The target was a response regulator from an unclassified Oceanicaulis, possibly a single domain of that protein.

Target sequence: MTQSILFVEDDATDRMFLKLSLDDSNLDVEASYCEDGVQALEYLRSHEPPDLIVTDLSMPGMDGVELTQTLKSDESYCGIPVLMLSTSNNRSDVRRFYGKAGNAYIRKPDSPDGYQMVLSEISRFWFSVAESGA

Starting nanobody, numbered sequentially along the chain: EVQLVESGGGLVQTGGSLRLSCTASGSISSFRIMGWYRQVPGTQYELVAGITRGGSIDYEDSVKGRFTISRDNAKNTLYLQMNSLKPEDTGMYYCAGLPRGSEEYSWGQGTQVTVSS

Backbone model:
Amino acid sequence: MTQSILFVEDDATDRMFLKLSLDDSNLDVEASYCEDGVQALEYLRSHEPPDLIVTDLSMPGMDGVELTQTLKSDESYCGIPVLMLSTSNNRSDVRRFYGKAGNAYIRKPDSPDGYQMVLSEISRFWFSVAESGA
Amino acid sequence: EVQLVESGGGLVQTGGSLRLSCTASGSISSFRIMGWYRQVPGTQYELVAGITRGGSIDYEDSVKGRFTISRDNAKNTLYLQMNSLKPEDTGMYYCAGLPRGSEEYSWGQGTQVTVSS
Repeated sequence: MTQSILFVEDDATDRMFLKLSLDDSNLDVEASYCEDGVQALEYLRSHEPPDLIVTDLSMPGMDGVELTQTLKSDESYCGIPVLMLSTSNNRSDVRRFYGKAGNAYIRKPDSPDGYQMVLSEISRFWFSVAESGA
Repeated sequence: EVQLVESGGGLVQTGGSLRLSCTASGSISSFRIMGWYRQVPGTQYELVAGITRGGSIDYEDSVKGRFTISRDNAKNTLYLQMNSLKPEDTGMYYCAGLPRGSEEYSWGQGTQVTVSS
């Protein structure tokens, strides 16, 4: 079965790197893209739940930690793994994310090849190794 | 080293349209990603529209529904169709792309777009 990922990323350049990485990969993944936490919540109300959610930290309106808290507090979505992909390696940001039941905090790569590697590892672990509540 | 040359900029009234062209000295299929960037005076470069070699496209929020990126491999040209132009779209527009085998973008010299009120 094709696996689904919802990406929540407000930066068009970073969204293009994600899209490039999926285009260049052999991953059987259906990706959807939202640009902030509010849009992500609206998307979830009108679509089948994704198998995995990957969010950025810094976004206008609802940031990635606020989004994580909202999803993990909702019985409809709390079983979906939520991963952070952020340029910040600030310990406070990392601890805040895990404190809201985030599933993994990943430092955002600075190159398309780095994005491809991260997506490959995320897919292998969450779709082939880990059991999720999705 | 592949050279990129933009054309099609100019002066246009609010609500008007322009079509930017970017011609590559080599094959545009050698780029993993290509895009249009703009610099409004006093700001950083921002991605306006991008397209991957596989055909995936994205746009900056402020231009969605008004601008369309496309490419013509036979003409070795990347396009940006700019409709419903606003004074805020005024700036220098650059074609840029990431060549296969490189970690650095190749950039054109830019073409000026000026939108009068």

All structures and binding outcomes described here were predicted by computation, and none was measured.

The first variant, E103W in CDR3 of the nanobody, was predicted to weaken binding relative to the starting design. The original glutamate had made no consistent contact with the target, and with tryptophan in its place the model could not settle on a binding position. No specific lost interaction explained the result, and the starting design remained the baseline.

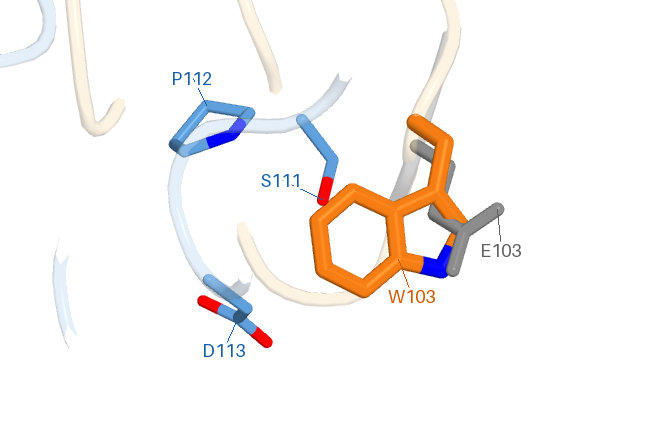
The E103W site is shown with target S111, P112 and D113, with the old side chain in gray, the new one in orange and target residues in blue. In every panel, a dashed line is a polar contact in that particular model; a bond that most other predictions lack is treated as absent in the text.

R32N+G54P left predicted binding about the same. In CDR1, R32 had rested against target L20 and formed salt bridges with target D24 and D113, whereas asparagine kept only the L20 contact. In CDR2, G54 had just grazed target D23, while proline lay against both D23 and L20. Nanobody I33 and L98 also gained contact with target F17. The added packing may have offset the lost charge pairing, but the mutations were not tested separately, and neither was kept.

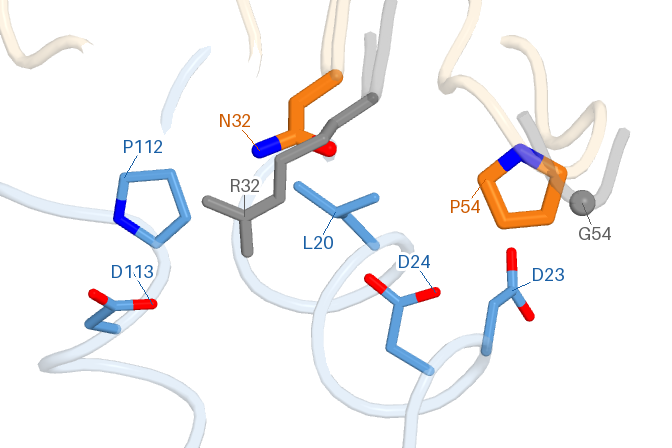
R32N+G54P is shown with target L20, D23, D24, P112 and D113.

I33M, in CDR1, came out ahead in the prediction. Isoleucine had contacted target M16 and L20, and methionine retained both while also reaching F17. These residues form a hydrophobic patch on one target helix, which the longer, more flexible side chain probably covered more fully. Elsewhere, nanobody E103 came into contact with target D113, despite their shared negative charge. The I33M design became the baseline.

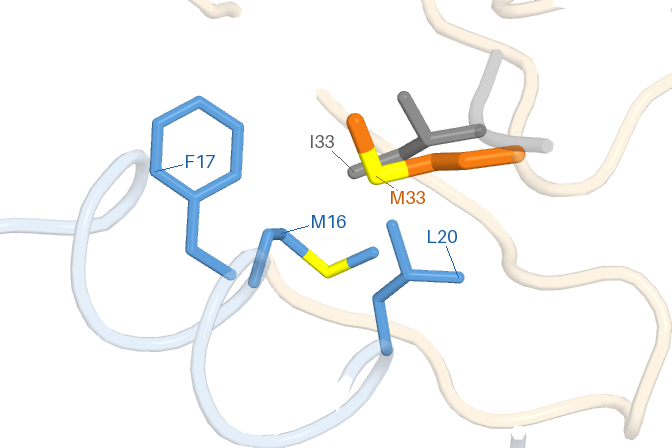
I33M is shown with target M16, F17 and L20.

With G50S+E103Y, the nanobody was far less likely to bind, by the model. G50 in CDR2 had only brushed target M16, and E103 had sat against target D113. The variant could not be placed reliably, so its new contacts were unknown. Serine may have crowded the space beside M16, or the tyrosine ring may have fitted poorly near D113. Both mutations were dropped.

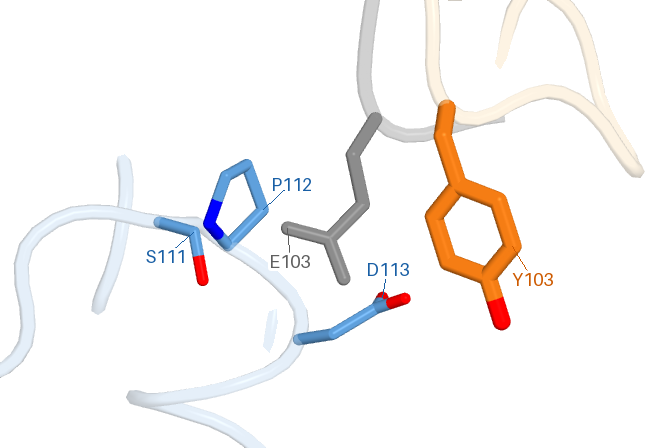
E103Y is shown with target S111, P112 and D113, with the variant laid onto the earlier design's pose.

The CDR2 mutation I51L made no appreciable difference to predicted binding. Isoleucine and leucine alike had only marginal contact with target M16. An exchange between hydrophobic side chains of equal size evidently mattered little at a position so lightly engaged, and the baseline kept I51.

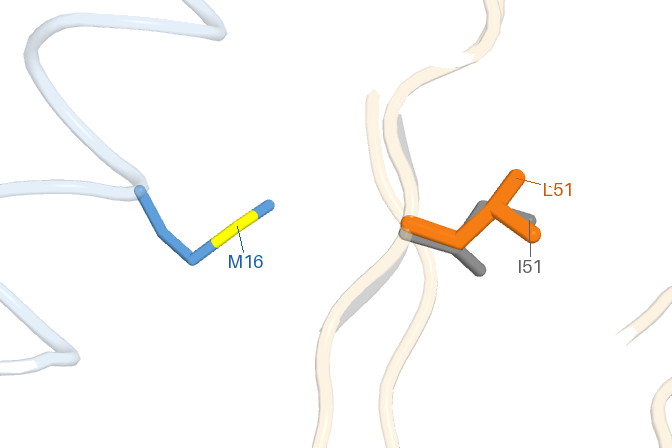
I51L is shown with target M16.

G50N+Y105D fell far behind in the prediction and was discarded. In the baseline, G50 had been at the edge of contact with target M16, and Y105 in CDR3 at the edge of contact with target F17. No dependable complex emerged for the variant. Both mutations put polar groups beside the hydrophobic patch, where shedding water would be costly. Both variants that gave position 50 a side chain had fared badly, which suggested a preference for glycine, although each carried another mutation.

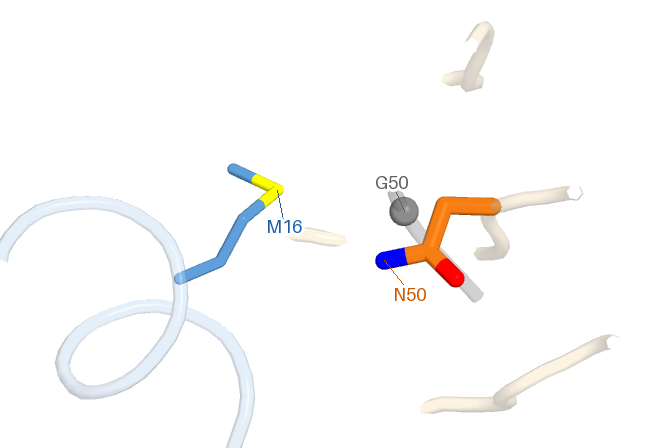
G50N is shown with target M16.

G54A+I57T, both in CDR2, was predicted to weaken binding sharply. G54 had lightly touched target D23, and I57 had formed a hydrogen bond to target K19 through its backbone. The model found no convincing arrangement for the variant. Threonine could in principle make the same backbone bond, and alanine adds only a methyl group, so the earlier contacts did not account for the result. Neither mutation was retained.

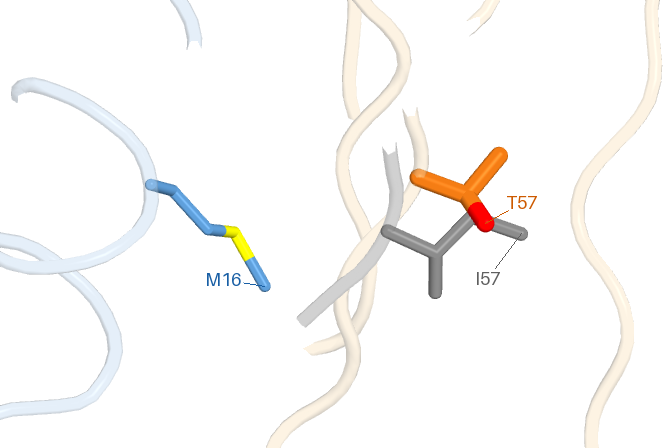
I57T is shown with target M16.

G54R alone was predicted to strengthen binding. Where glycine had scarcely reached target D23, arginine lay against that residue and donated a hydrogen bond to its backbone. No salt bridge was seen, despite the opposite charges. The gain plausibly came from a larger side chain turning a marginal contact into a substantial one. G54R joined I33M in the baseline.

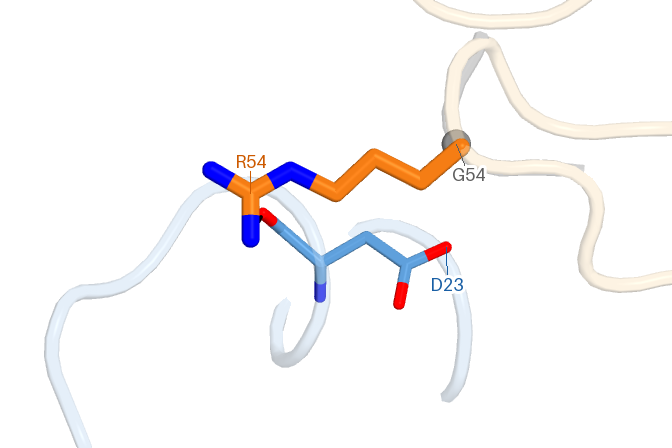
G54R is shown with target D23.

E103W, now made on the baseline carrying I33M+G54R, came out behind in the prediction. The glutamate had lain against the like-charged target D113, and tryptophan removed that repulsion while contacting both P112 and D113. However, nanobody R32 lost its salt bridge to D113 and its contact with target L20. The bulky ring may have disturbed its neighbor at a cost greater than the local gain. As on the starting design, the mutation was rejected.

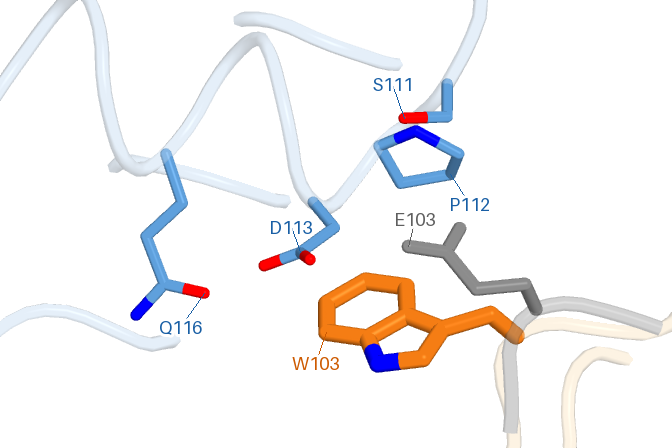
E103W is shown with target S111, P112, D113 and Q116.

The CDR2 mutation T52H made the nanobody much less likely to bind, by the model. Threonine had fitted against target L20 while hydrogen bonding to target D23, and the histidine variant had no well-defined position on the target. Histidine can also form hydrogen bonds, so the likelier problem was the size and shape of its ring so close to the helix. T52 stayed in the baseline.

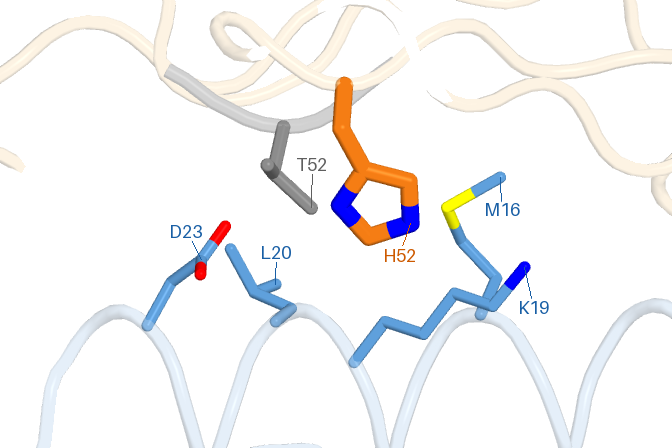
T52H is shown with target M16, K19, L20 and D23.

A large drop in predicted binding followed R32M+S56H. R32 had paired with target D24 and D113 and touched L20, while S56 in CDR2 had contacted target K19 and hydrogen bonded to D23. The model could not dock the variant with confidence. Methionine cannot form salt bridges, and histidine is much bulkier than serine, so either change could have contributed. The baseline was unchanged.

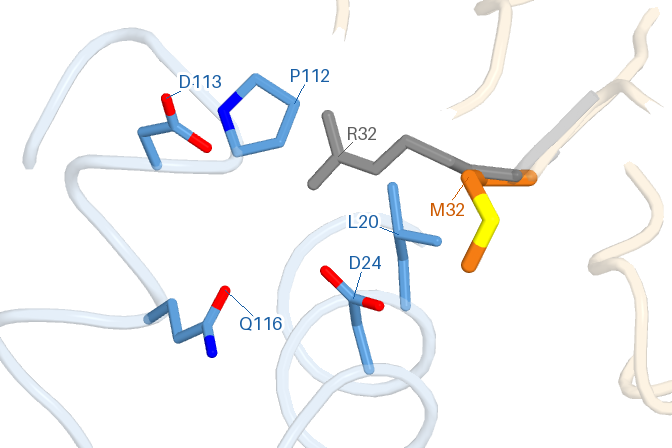
R32M is shown with target L20, D24, P112, D113 and Q116.

R32Y on its own was also predicted to weaken binding greatly, and it was not kept. The variant yielded no reliable complex. Tyrosine lacks the positive charge that had linked arginine to target D24 and D113, but R32N+G54P had lost the same salt bridges with little net effect. Charge was therefore probably only part of the explanation, and the rigid ring may also have fitted poorly between those aspartates and target L20.

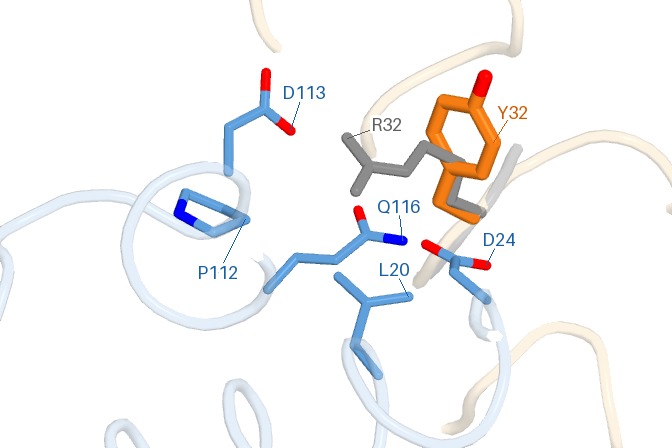
R32Y is shown with target L20, D24, P112, D113 and Q116, with the variant laid onto the earlier design's pose.

T52K came out far behind the baseline in the prediction. Threonine's contact with target L20 and hydrogen bond to D23 gave way to a complex that the model could not resolve. Lysine might have paired with D23, but it is long and would also have brought a positive charge near target K19. Together with T52H, the result suggested that position 52 had little room, and threonine was again retained.

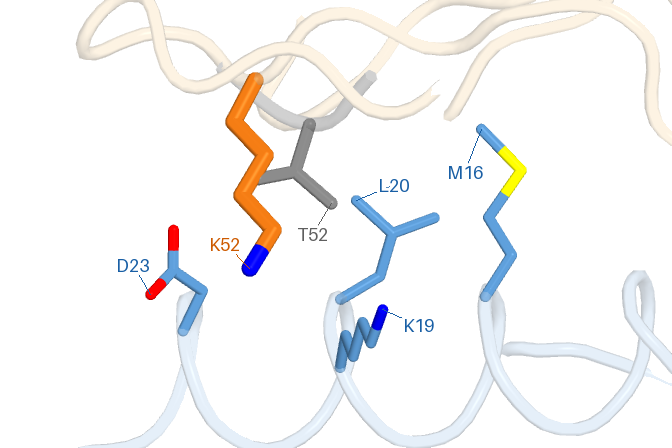
T52K is shown with target M16, K19, L20 and D23.

The model rated D58W+E103L as far less likely to bind. D58 in CDR2 had contacted target R15 and M16 and formed salt bridges with R15 and K19, while E103 had lain beside target D113. No trustworthy placement was obtained for the variant. Replacing a small, well-paired acid with a large neutral ring was a plausible cause, although an effect of E103L could not be excluded. Neither mutation was carried forward.

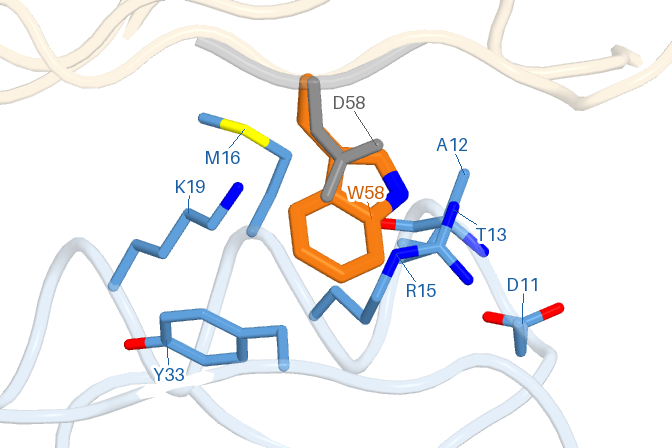
D58W is shown with target residues including A12, R15, M16 and K19, with the variant laid onto the earlier design's pose.

R54I came out roughly level with the baseline in the prediction. Isoleucine kept the contact with target D23 but lost arginine's hydrogen bond to the D23 backbone. This suggested that the earlier benefit of G54R owed more to side-chain contact than to the hydrogen bond or the positive charge. The baseline kept R54.

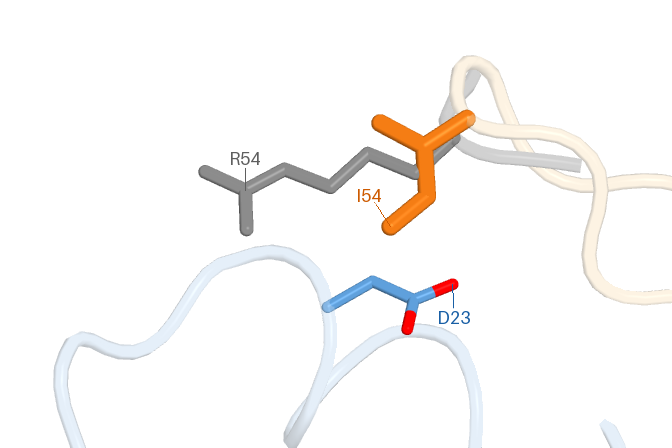
R54I is shown with target D23.

T52S+S56N was predicted to weaken binding considerably, although both changes were conservative. S52 still hydrogen bonded to target D23, and N56 kept both the K19 contact and the D23 hydrogen bond that serine had made. However, position 52 no longer touched target L20, and nanobody M33 lost contact with target F17. Preserving the hydrogen bonds was thus not enough. The missing methyl group of threonine may have loosened the hydrophobic packing, but S56N could also have contributed, and both mutations were dropped.

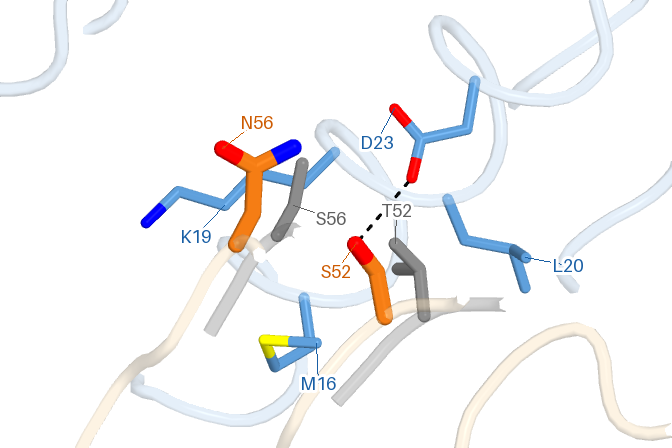
T52S+S56N is shown with target M16, K19, L20 and D23.

T52V+I57L made the nanobody more likely to bind, by the model. Valine gave up threonine's hydrogen bond to target D23 but nestled against K19, L20 and D23, while L57 preserved the backbone hydrogen bond to K19. The backbones of nanobody R53 and R54 gained hydrogen bonds to D23, and R32 lost its contact with target L20. Valine has nearly the shape of threonine, so it may have filled the same space while the loop backbone took over the bonding to D23. The individual contributions were not isolated, and both mutations were kept.

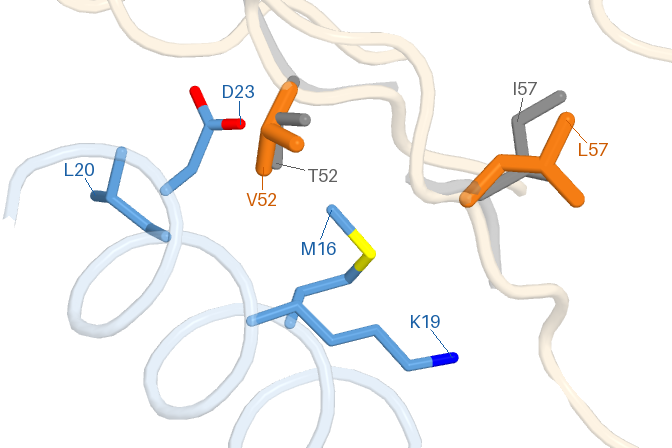
T52V+I57L is shown with target M16, K19, L20 and D23.

The best design overall carried I33M+T52V+G54R+I57L. It came out far ahead of the starting design in the prediction, and its interface was modelled with confidence.

Final nanobody sequence: EVQLVESGGGLVQTGGSLRLSCTASGSISSFRMMGWYRQVPGTQYELVAGIVRRGSLDYEDSVKGRFTISRDNAKNTLYLQMNSLKPEDTGMYYCAGLPRGSEEYSWGQGTQVTVSS

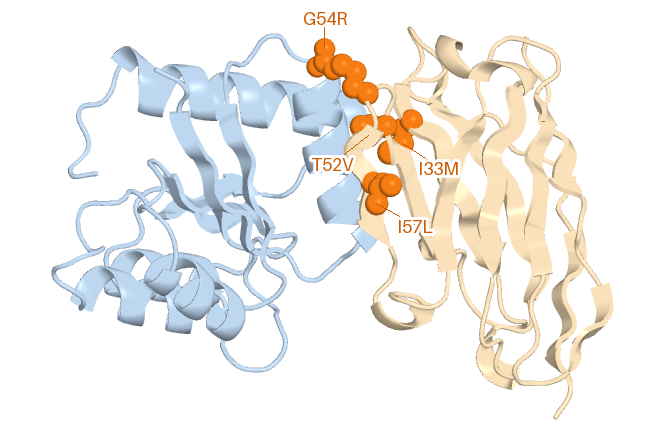
The whole final complex is shown with the target in pale blue, the nanobody in pale orange and the side chains that differ from the start as orange spheres.

Overall, the predictions favored a binder that covered the hydrophobic helix face at target M16, F17 and L20 and complemented the charges around it. On the nanobody, this meant a flexible hydrophobic side chain at position 33, with methionine preferred to isoleucine, and a compact, branched one at 52, such as valine or threonine. Position 54 benefited from a side chain large enough to lie against target D23, with arginine and isoleucine performing similarly. Nanobody D58 supplied a negative charge for target R15 and K19, and R32 a positive charge for target D24 and D113. The CDR2 backbone bonded to target R15, K19 and D23. Nanobody L47, K64 and L98 added contacts near target A12, E35 and P112, respectively, but were never varied.

The predictions disfavored histidine or lysine at nanobody position 52, tyrosine at 32 and tryptophan at 103, where glutamate did better despite the nearby target D113. On the weaker evidence of paired mutations, they also argued for keeping G50, S56 and D58 and for avoiding serine at 52 and threonine at 57. Around CDR2, they generally favored a close fit to the helix over the preservation of any particular side-chain hydrogen bond.